# Side-chain substitutions in a minibinder against rRNA methyltransferase G

The site on ribosomal RNA small subunit methyltransferase G from Actinomycetes poses a problem of mixed chemistry. Positively charged arginines lie among nonpolar prolines, valines and leucines and a loop containing glycines, so a binder has to accommodate charge and cover hydrophobic surface with the same face. All structures and binding effects described here are inferred by computation, not measured.

Target sequence: MTSPPAVAQELFGPGLARAQRYHDSLVNAGPVRGLNGPREVPVLWERHLINSALLACAPAELLPEGASVVDLGSGAGLTGIPLAIARPDLRLTLVDPLQRRITYLREIVAELGLDNVTVQRARAGDPDSLEAIGQFDVVTSRAVAPLGRLLRWSMPHVRPGGVLLAMKGRKAEDEIAALSASERRLAGELSVHELHSPDGEQHARVVVAGTRER

Starting minibinder, 65 residues: SPEEFFDELEDLVKMIRDAQEKGASKELIQDLVDETMELIAMYREDYGTTYEDEVAEIEAFAASV

Structure prediction before any mutation:
Amino acid sequence: MTSPPAVAQELFGPGLARAQRYHDSLVNAGPVRGLNGPREVPVLWERHLINSALLACAPAELLPEGASVVDLGSGAGLTGIPLAIARPDLRLTLVDPLQRRITYLREIVAELGLDNVTVQRARAGDPDSLEAIGQFDVVTSRAVAPLGRLLRWSMPHVRPGGVLLAMKGRKAEDEIAALSASERRLAGELSVHELHSPDGEQHARVVVAGTRER
Amino acid sequence: SPEEFFDELEDLVKMIRDAQEKGASKELIQDLVDETMELIAMYREDYGTTYEDEVAEIEAFAASV
Repeated sequence: MTSPPAVAQELFGPGLARAQRYHDSLVNAGPVRGLNGPREVPVLWERHLINSALLACAPAELLPEGASVVDLGSGAGLTGIPLAIARPDLRLTLVDPLQRRITYLREIVAELGLDNVTVQRARAGDPDSLEAIGQFDVVTSRAVAPLGRLLRWSMPHVRPGGVLLAMKGRKAEDEIAALSASERRLAGELSVHELHSPDGEQHARVVVAGTRER
Repeated sequence: SPEEFFDELEDLVKMIRDAQEKGASKELIQDLVDETMELIAMYREDYGTTYEDEVAEIEAFAASV
């Protein structure tokens, strides 16, 4: 099993042992259960766990203490579980439509003792999804969809005054520029933020959509 | 991006092949095939004909399973 990178101690702090157990669970069970491919195993720390924990470093205006957070299309929990470990003050809901993913998510949440996490089977974008899923202070999603589809999928679940935090690569500004007028209206205010690890050596880009407060 | 989306499709193909080689349940294999076909449909809505030859090969593989 791969030892955690040095930066993982900074990002997860007291939660590092839980992050290691989550990592080991994905290594041992993920491919067998159809959750992640074997080529993902060598990069789980750097590509997924560390990058998702950078979201925990978001400023309080974007990710307030005690916030309710939903991870839409959570998969094996690669965004939501690291975030819940790094920020135990958050109230996380992990949402995915696929039963095999929900089964795993419930098992790993219980195994890790993550009292701040709820798991729900639902599909964002379905006609009854707002009633089934609800609204949250913060919506996250790592889905590979273009920003416009992500906005249509996610913004109904953003509480008034809340935000969507969408992890994006270097083309985030291009994707914003390509939005239709209706997609821009759905998003409210749009911005790109860089998130940095405490030592400044790791960074990630996030698109922020929504309004904060009146 | 289309490249990231295509990478996800390739990962699903590998997962299907691994599941077949290991004698995984028909239910797991069908779940992976269904996920692959759904992702292909979303890809085409979002990116049109970018990498279409490669996407069509993945579609043919998934349909043959």

On helix 1 of the starting binder, Phe5 and Glu8 rest against target Val144, and Met15 covers the target loop from Gly34 to Gly37. Helix 2 presents acidic side chains to target Arg100, Arg101, Arg123 and Arg149. Each design is built on and compared with the incumbent, the best design up to that point.

## Asp18Tyr

With Asp18Tyr in helix 1, predicted affinity increases greatly. The aspartate has no stable partner, whereas the tyrosine lies against target Pro31, Val32 and Pro38. Proline rings and valine methyl groups suit an aromatic face, so the gain probably comes from burying this nonpolar patch. The design becomes the incumbent.

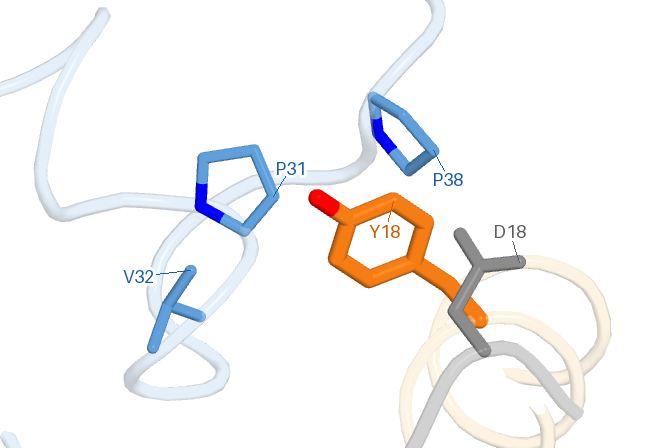
Asp18Tyr, with the old side chain in gray, the new one in orange, and target Pro31, Val32 and Pro38 in blue. Each close-up shows one of several predicted models, with close polar atoms joined by dashes; the text counts only contacts that most of the models share.

## Leu28Tyr

Leu28Tyr in helix 2 is computed to be highly unfavorable. The leucine rests against target Arg33, but the tyrosine variant cannot be placed reliably on the target, so its contacts are unknown. The ring may be too large for the space beside the arginine. Leu28 stays.

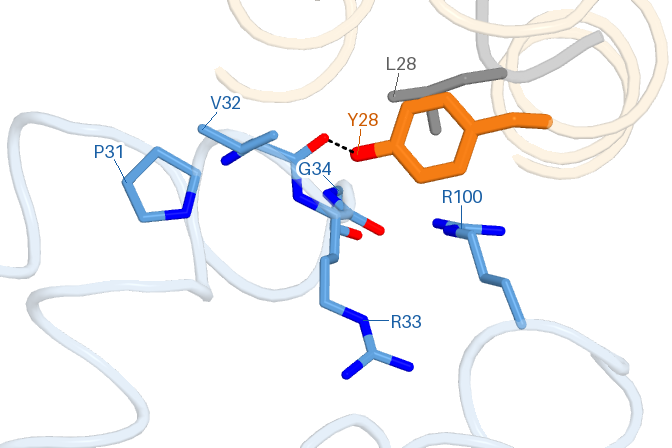
Leu28Tyr with target Pro31, Val32, Arg33, Gly34 and Arg100.

## Phe5Trp and Asp11Asn

Combining Phe5Trp and Asp11Asn in helix 1 leaves predicted affinity about the same. Tryptophan keeps the contacts with target Val144 and Ala145 and adds a hydrogen bond to the Val144 backbone, although binder Glu8 loses touch with that valine. Asparagine gives up a salt bridge to target Arg39 but replaces charge repulsion with a hydrogen bond at target Glu40. The gains and losses may cancel, and neither substitution is kept.

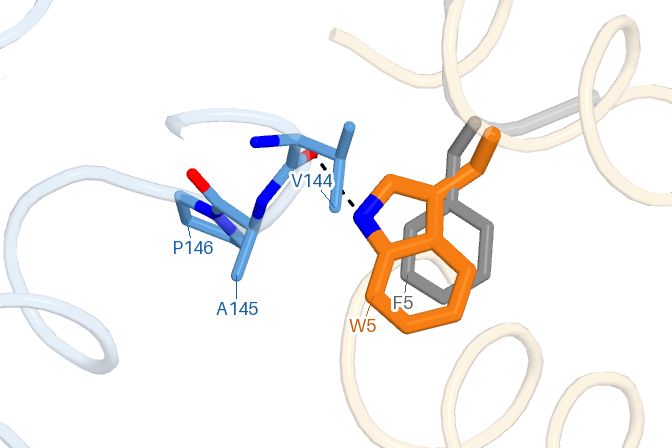
Phe5Trp with target Val144, Ala145 and Pro146.

## Tyr18Met and Asp46Val

The design with Tyr18Met in helix 1 and Asp46Val in helix 2 underperforms by a wide margin in silico. Methionine reaches only Pro31 of the target patch that tyrosine covers. Valine still touches target Pro146 but cannot form the aspartate's salt bridge with Arg149, and several contacts shift elsewhere. Either substitution could account for the drop, and the incumbent stands.

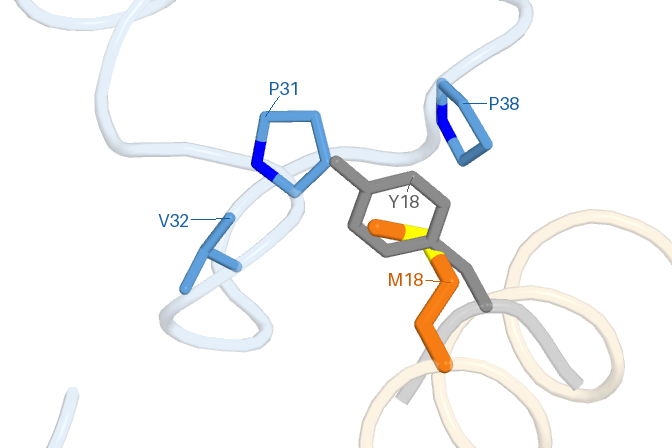
Tyr18Met with target Pro31, Val32 and Pro38.

## Glu38Asp

The predicted effect of Glu38Asp in helix 2 is roughly neutral. Aspartate keeps the charge but is one methylene shorter, and the salt bridge to target Arg123 disappears. Meanwhile, binder Met42 gains contact with target Arg149. The bridge may contribute little, or the new contact may offset its loss. Glu38 is retained.

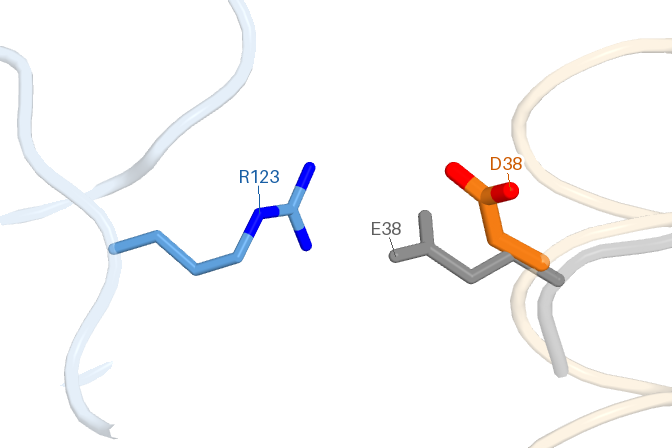
Glu38Asp with target Arg123.

## Leu32Tyr

Leu32Tyr in helix 2 is expected to give a much weaker binder. Leucine only grazes target Gly34 and Arg100, yet with tyrosine no dependable model of the complex emerges. Light contact need not mean spare room, and a large, rigid ring here might hold the helix away from the target loop. The incumbent keeps Leu32.

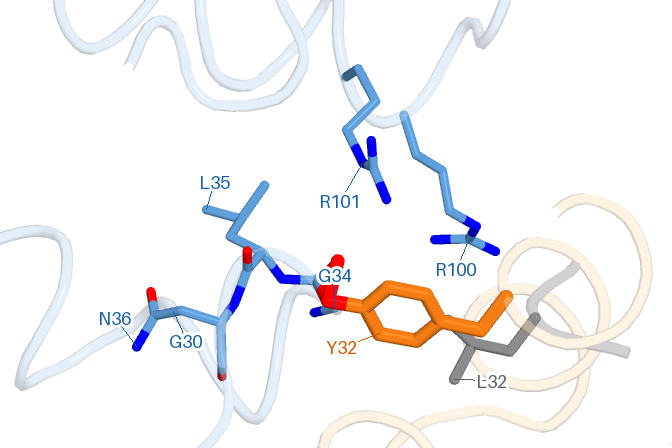
Leu32Tyr with target Gly30, Gly34, Leu35, Asn36, Arg100 and Arg101.

## Ser1Gly

Ser1Gly, at the binder's N-terminus, performs on a par with the incumbent in silico. Serine makes only glancing contact with target Val144 and Glu175, and glycine makes none that persists. A small side chain at the end of the chain probably has little to contribute. The substitution is not carried forward.

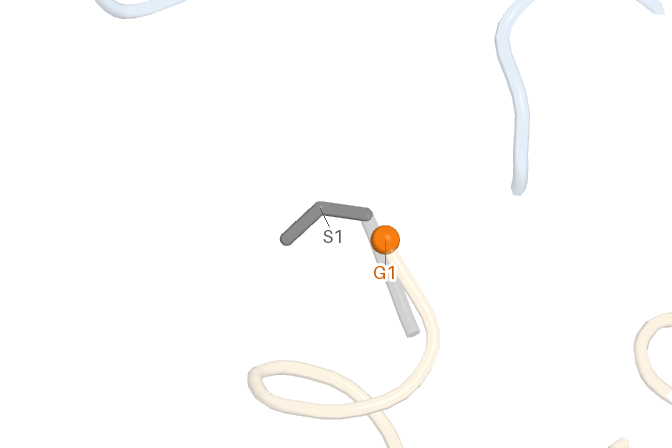
Ser1Gly, with no target residue near enough to be drawn.

## Leu28His and Leu32Glu

When Leu28His and Leu32Glu are made together in helix 2, predicted affinity decreases sharply. In the incumbent, Leu28 meets target Arg33 and Leu32 brushes target Gly34 and Arg100. The variant's placement is too uncertain to assign contacts. Polar groups may be costly to bury here, even with arginines nearby, but the two effects cannot be separated. Both leucines stay.

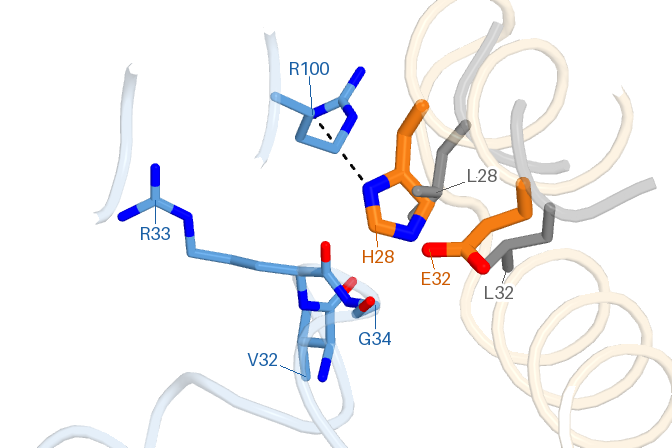
Leu28His and Leu32Glu with target Val32, Arg33, Gly34 and Arg100.

## Leu28Ile and Asp31Glu

The predicted effect of Leu28Ile with Asp31Glu, both in helix 2, is strongly negative. Isoleucine preserves the contact with target Arg33. Where the aspartate hardly reaches target Arg100, glutamate forms a salt bridge with it, lies against it and Leu98, and hydrogen-bonds to the target backbone at Gln99 and Arg100.

These richer contacts do not explain the result. Isoleucine's lower helix propensity or the cost of stripping water from the glutamate could contribute. Neither substitution is adopted.

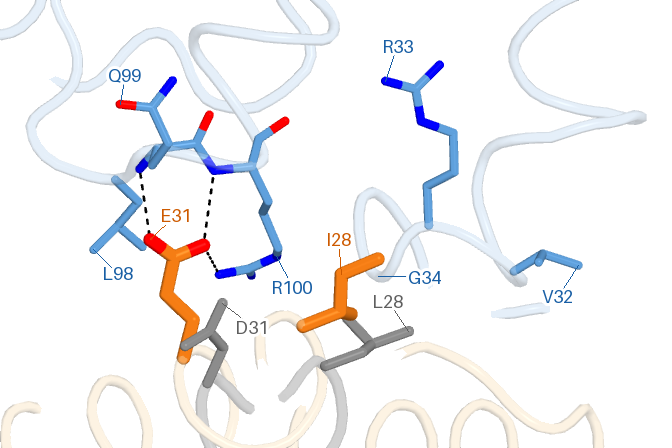
Leu28Ile and Asp31Glu with target residues including Arg33, Leu98, Gln99 and Arg100.

## Glu35Trp and Met42Gln

Glu35Trp and Met42Gln in helix 2 are computed to be very unfavorable as a pair. They remove a glutamate that touches target Leu98 and pairs with Arg100 and Arg101, along with a methionine that lies against target Trp153. The variant has no trustworthy bound arrangement. Lost charge, added bulk and lost nonpolar contact are all possible causes, and the incumbent is unchanged.

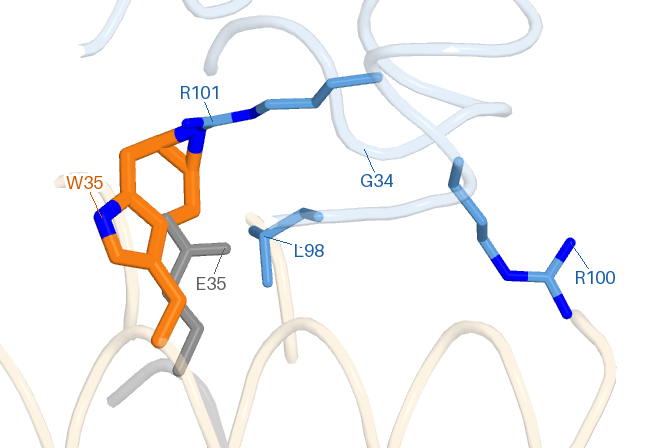
Glu35Trp with target Gly34, Leu98, Arg100 and Arg101.

## Glu8Val and Leu39Ser

The design with Glu8Val in helix 1 and Leu39Ser in helix 2 outperforms the incumbent in silico. Binder position 8 touches target Val144 before and after, while neither residue at binder position 39 has a lasting target contact. Valine is plausibly a better neighbor for a nonpolar side chain than glutamate is, but neither substitution is tested alone, so the credit belongs to the pair. Both enter the new incumbent.

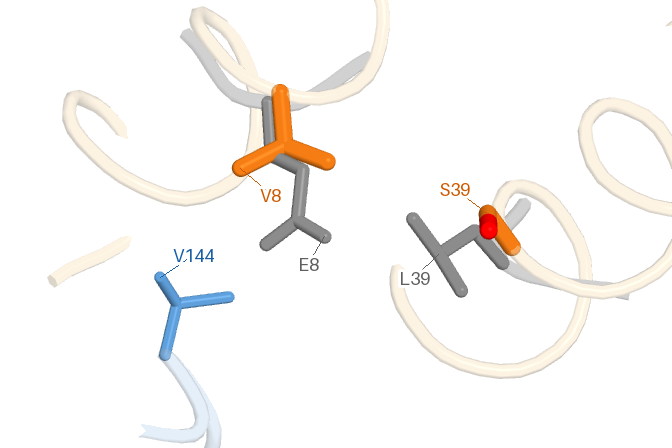
Glu8Val and Leu39Ser with target Val144.

## Lys14Asp

Lys14Asp in helix 1 is expected to give a stronger binder. Lysine lies against target Arg39, placing like charges together, and aspartate turns that encounter into a salt bridge. Binder Asp11 gives up its own bridge to Arg39 and hydrogen-bonds to the backbone of target Gly37, which binder Met15 no longer touches. Replacing repulsion with attraction is the likely source of the gain. This design becomes the incumbent.

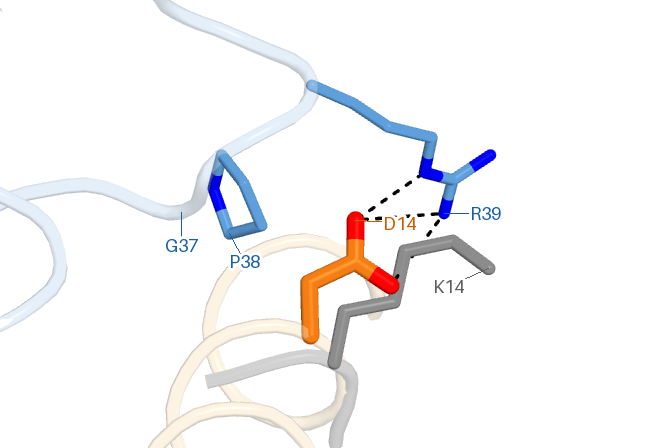
Lys14Asp with target Gly37, Pro38 and Arg39.

## Asp11Arg

Asp11Arg in helix 1 is computed to be about neutral. The aspartate bonds to the backbone of target Gly37 but sits near the like charge of target Glu40. Arginine loses that hydrogen bond and instead rests against Glu40 in a salt bridge. This charge reversal seems to trade one polar interaction for another of similar worth, and Asp11 stays.

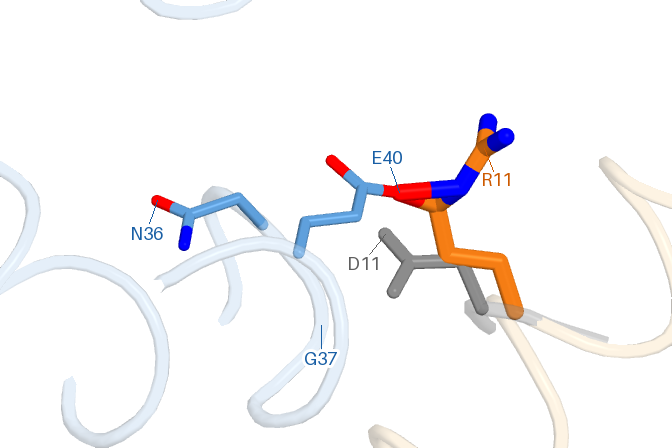
Asp11Arg with target Asn36, Gly37 and Glu40.

## Glu35Met

With Glu35Met in helix 2, predicted affinity decreases steeply. Methionine maintains the contact with target Leu98 but loses the salt bridges to Arg100 and Arg101, and added contacts elsewhere do not compensate. Because this is a lone substitution between side chains of similar size, it points to the negative charge as the important feature. Glu35 is retained.

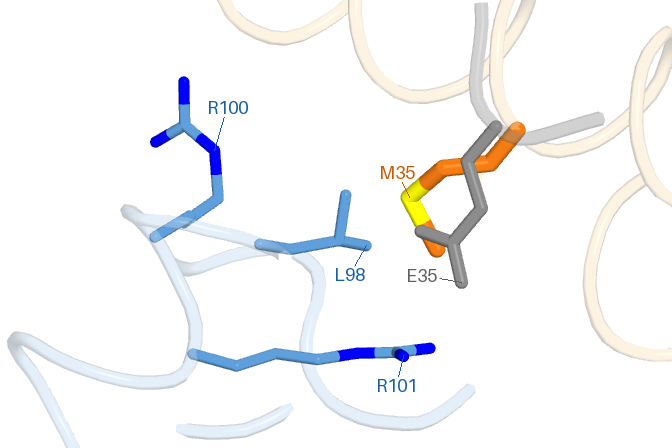
Glu35Met with target Leu98, Arg100 and Arg101.

## Met15Leu

Met15Leu in helix 1 roughly matches the incumbent in silico. Methionine covers target Gly34, Leu35 and Asn36. Leucine keeps Gly34 and Asn36, leaves Leu35 and picks up target Pro31 and Gly37. Either nonpolar side chain appears able to cover this loop, and the incumbent keeps Met15.

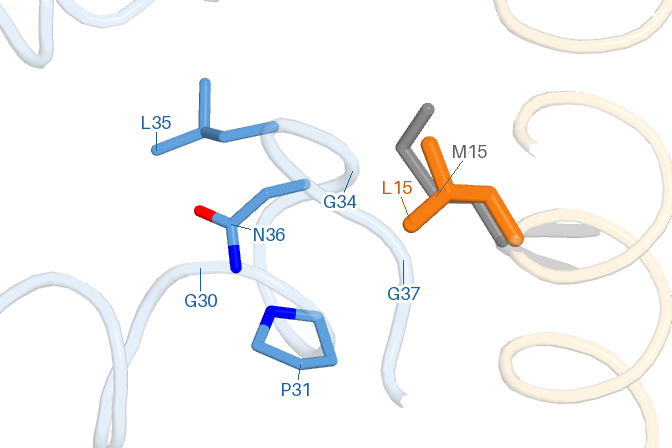
Met15Leu with target Gly30, Pro31 and the loop from Gly34 to Gly37.

## Asp11Asn

On its own, Asp11Asn in helix 1 has little predicted effect. The hydrogen bond to the target Gly37 backbone gives way to one with target Glu40, and the repulsion from that glutamate is gone. Acidic, basic and neutral side chains fare alike here, suggesting that the position has no strong charge preference. The incumbent stands.

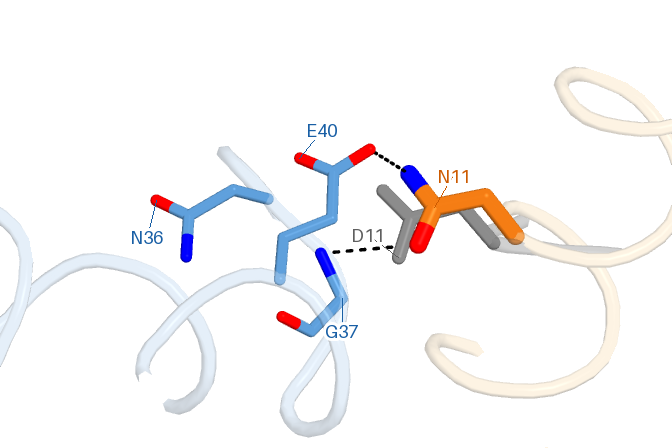
Asp11Asn with target Asn36, Gly37 and Glu40.

## Phe5Trp

Phe5Trp alone, in helix 1, leaves predicted affinity essentially unchanged. Both rings rest on target Val144, and the backbone hydrogen bond seen in the earlier tryptophan design is absent. Phenylalanine probably already covers the useful surface, and it stays.

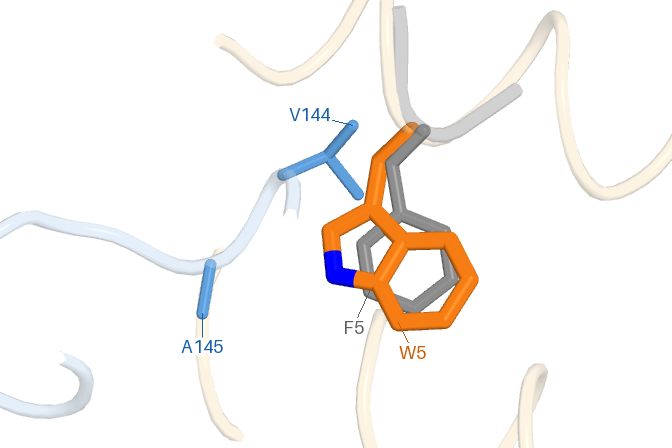
Phe5Trp with target Val144 and Ala145.

## Tyr18Phe

The design with Tyr18Phe in helix 1 is expected to bind about as well as the incumbent. Phenylalanine covers target Pro31, Val32 and Pro38 just as tyrosine does, which suggests that the ring supplies the benefit and the hydroxyl is dispensable. Tyr18 is retained.

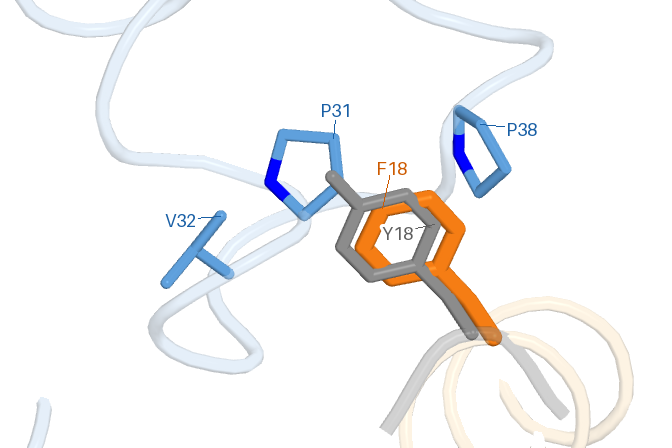
Tyr18Phe with target Pro31, Val32 and Pro38.

## Glu8Val, Lys14Asp, Asp18Tyr and Leu39Ser together

The best design of the series carries Glu8Val, Lys14Asp, Asp18Tyr and Leu39Ser. It far outperforms the starting binder in silico, and its interface is predicted with confidence.

Final sequence: SPEEFFDVLEDLVDMIRYAQEKGASKELIQDLVDETMESIAMYREDYGTTYEDEVAEIEAFAASV

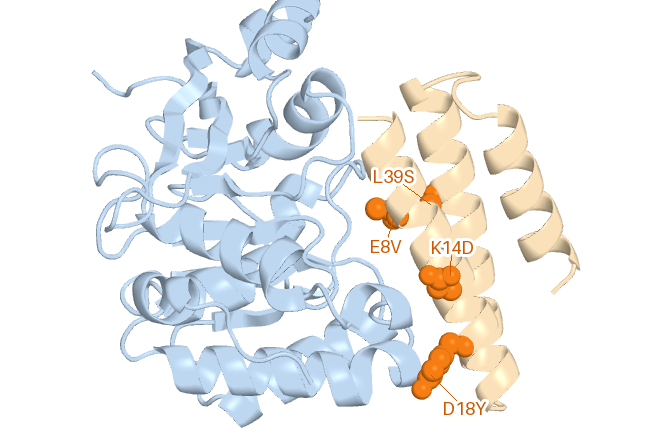
The final complex, with the target in pale blue, the binder in pale orange, and the side chains that differ from the start as orange spheres.

## What the predictions favor at this site

On binder helix 1, the predictions favor an aromatic ring at position 18, either tyrosine or phenylalanine, over target Pro31, Val32 and Pro38. They prefer aspartate to lysine at position 14, opposite target Arg39. Valine at position 8, against target Val144, is favored in combination with serine at position 39 of helix 2. There is latitude at binder position 5 (phenylalanine or tryptophan), position 15 (methionine or leucine) and position 11 (aspartate, asparagine or arginine).

On helix 2, the clearest computed preference is for glutamate at position 35, paired with target Arg100 and Arg101. Binder Asp46, opposite target Arg149, may matter too, although the evidence comes only from a double substitution. The salt bridge from binder Glu38 appears dispensable, and leucine remains the favored residue at positions 28 and 32.

The predictions argue against removing the charge at binder position 35, setting a positive charge at position 14 beside target Arg39, or putting tyrosine at position 28 or 32. They also disfavor making both of those leucines polar, and combining Leu28Ile with Asp31Glu despite the contacts that pair adds.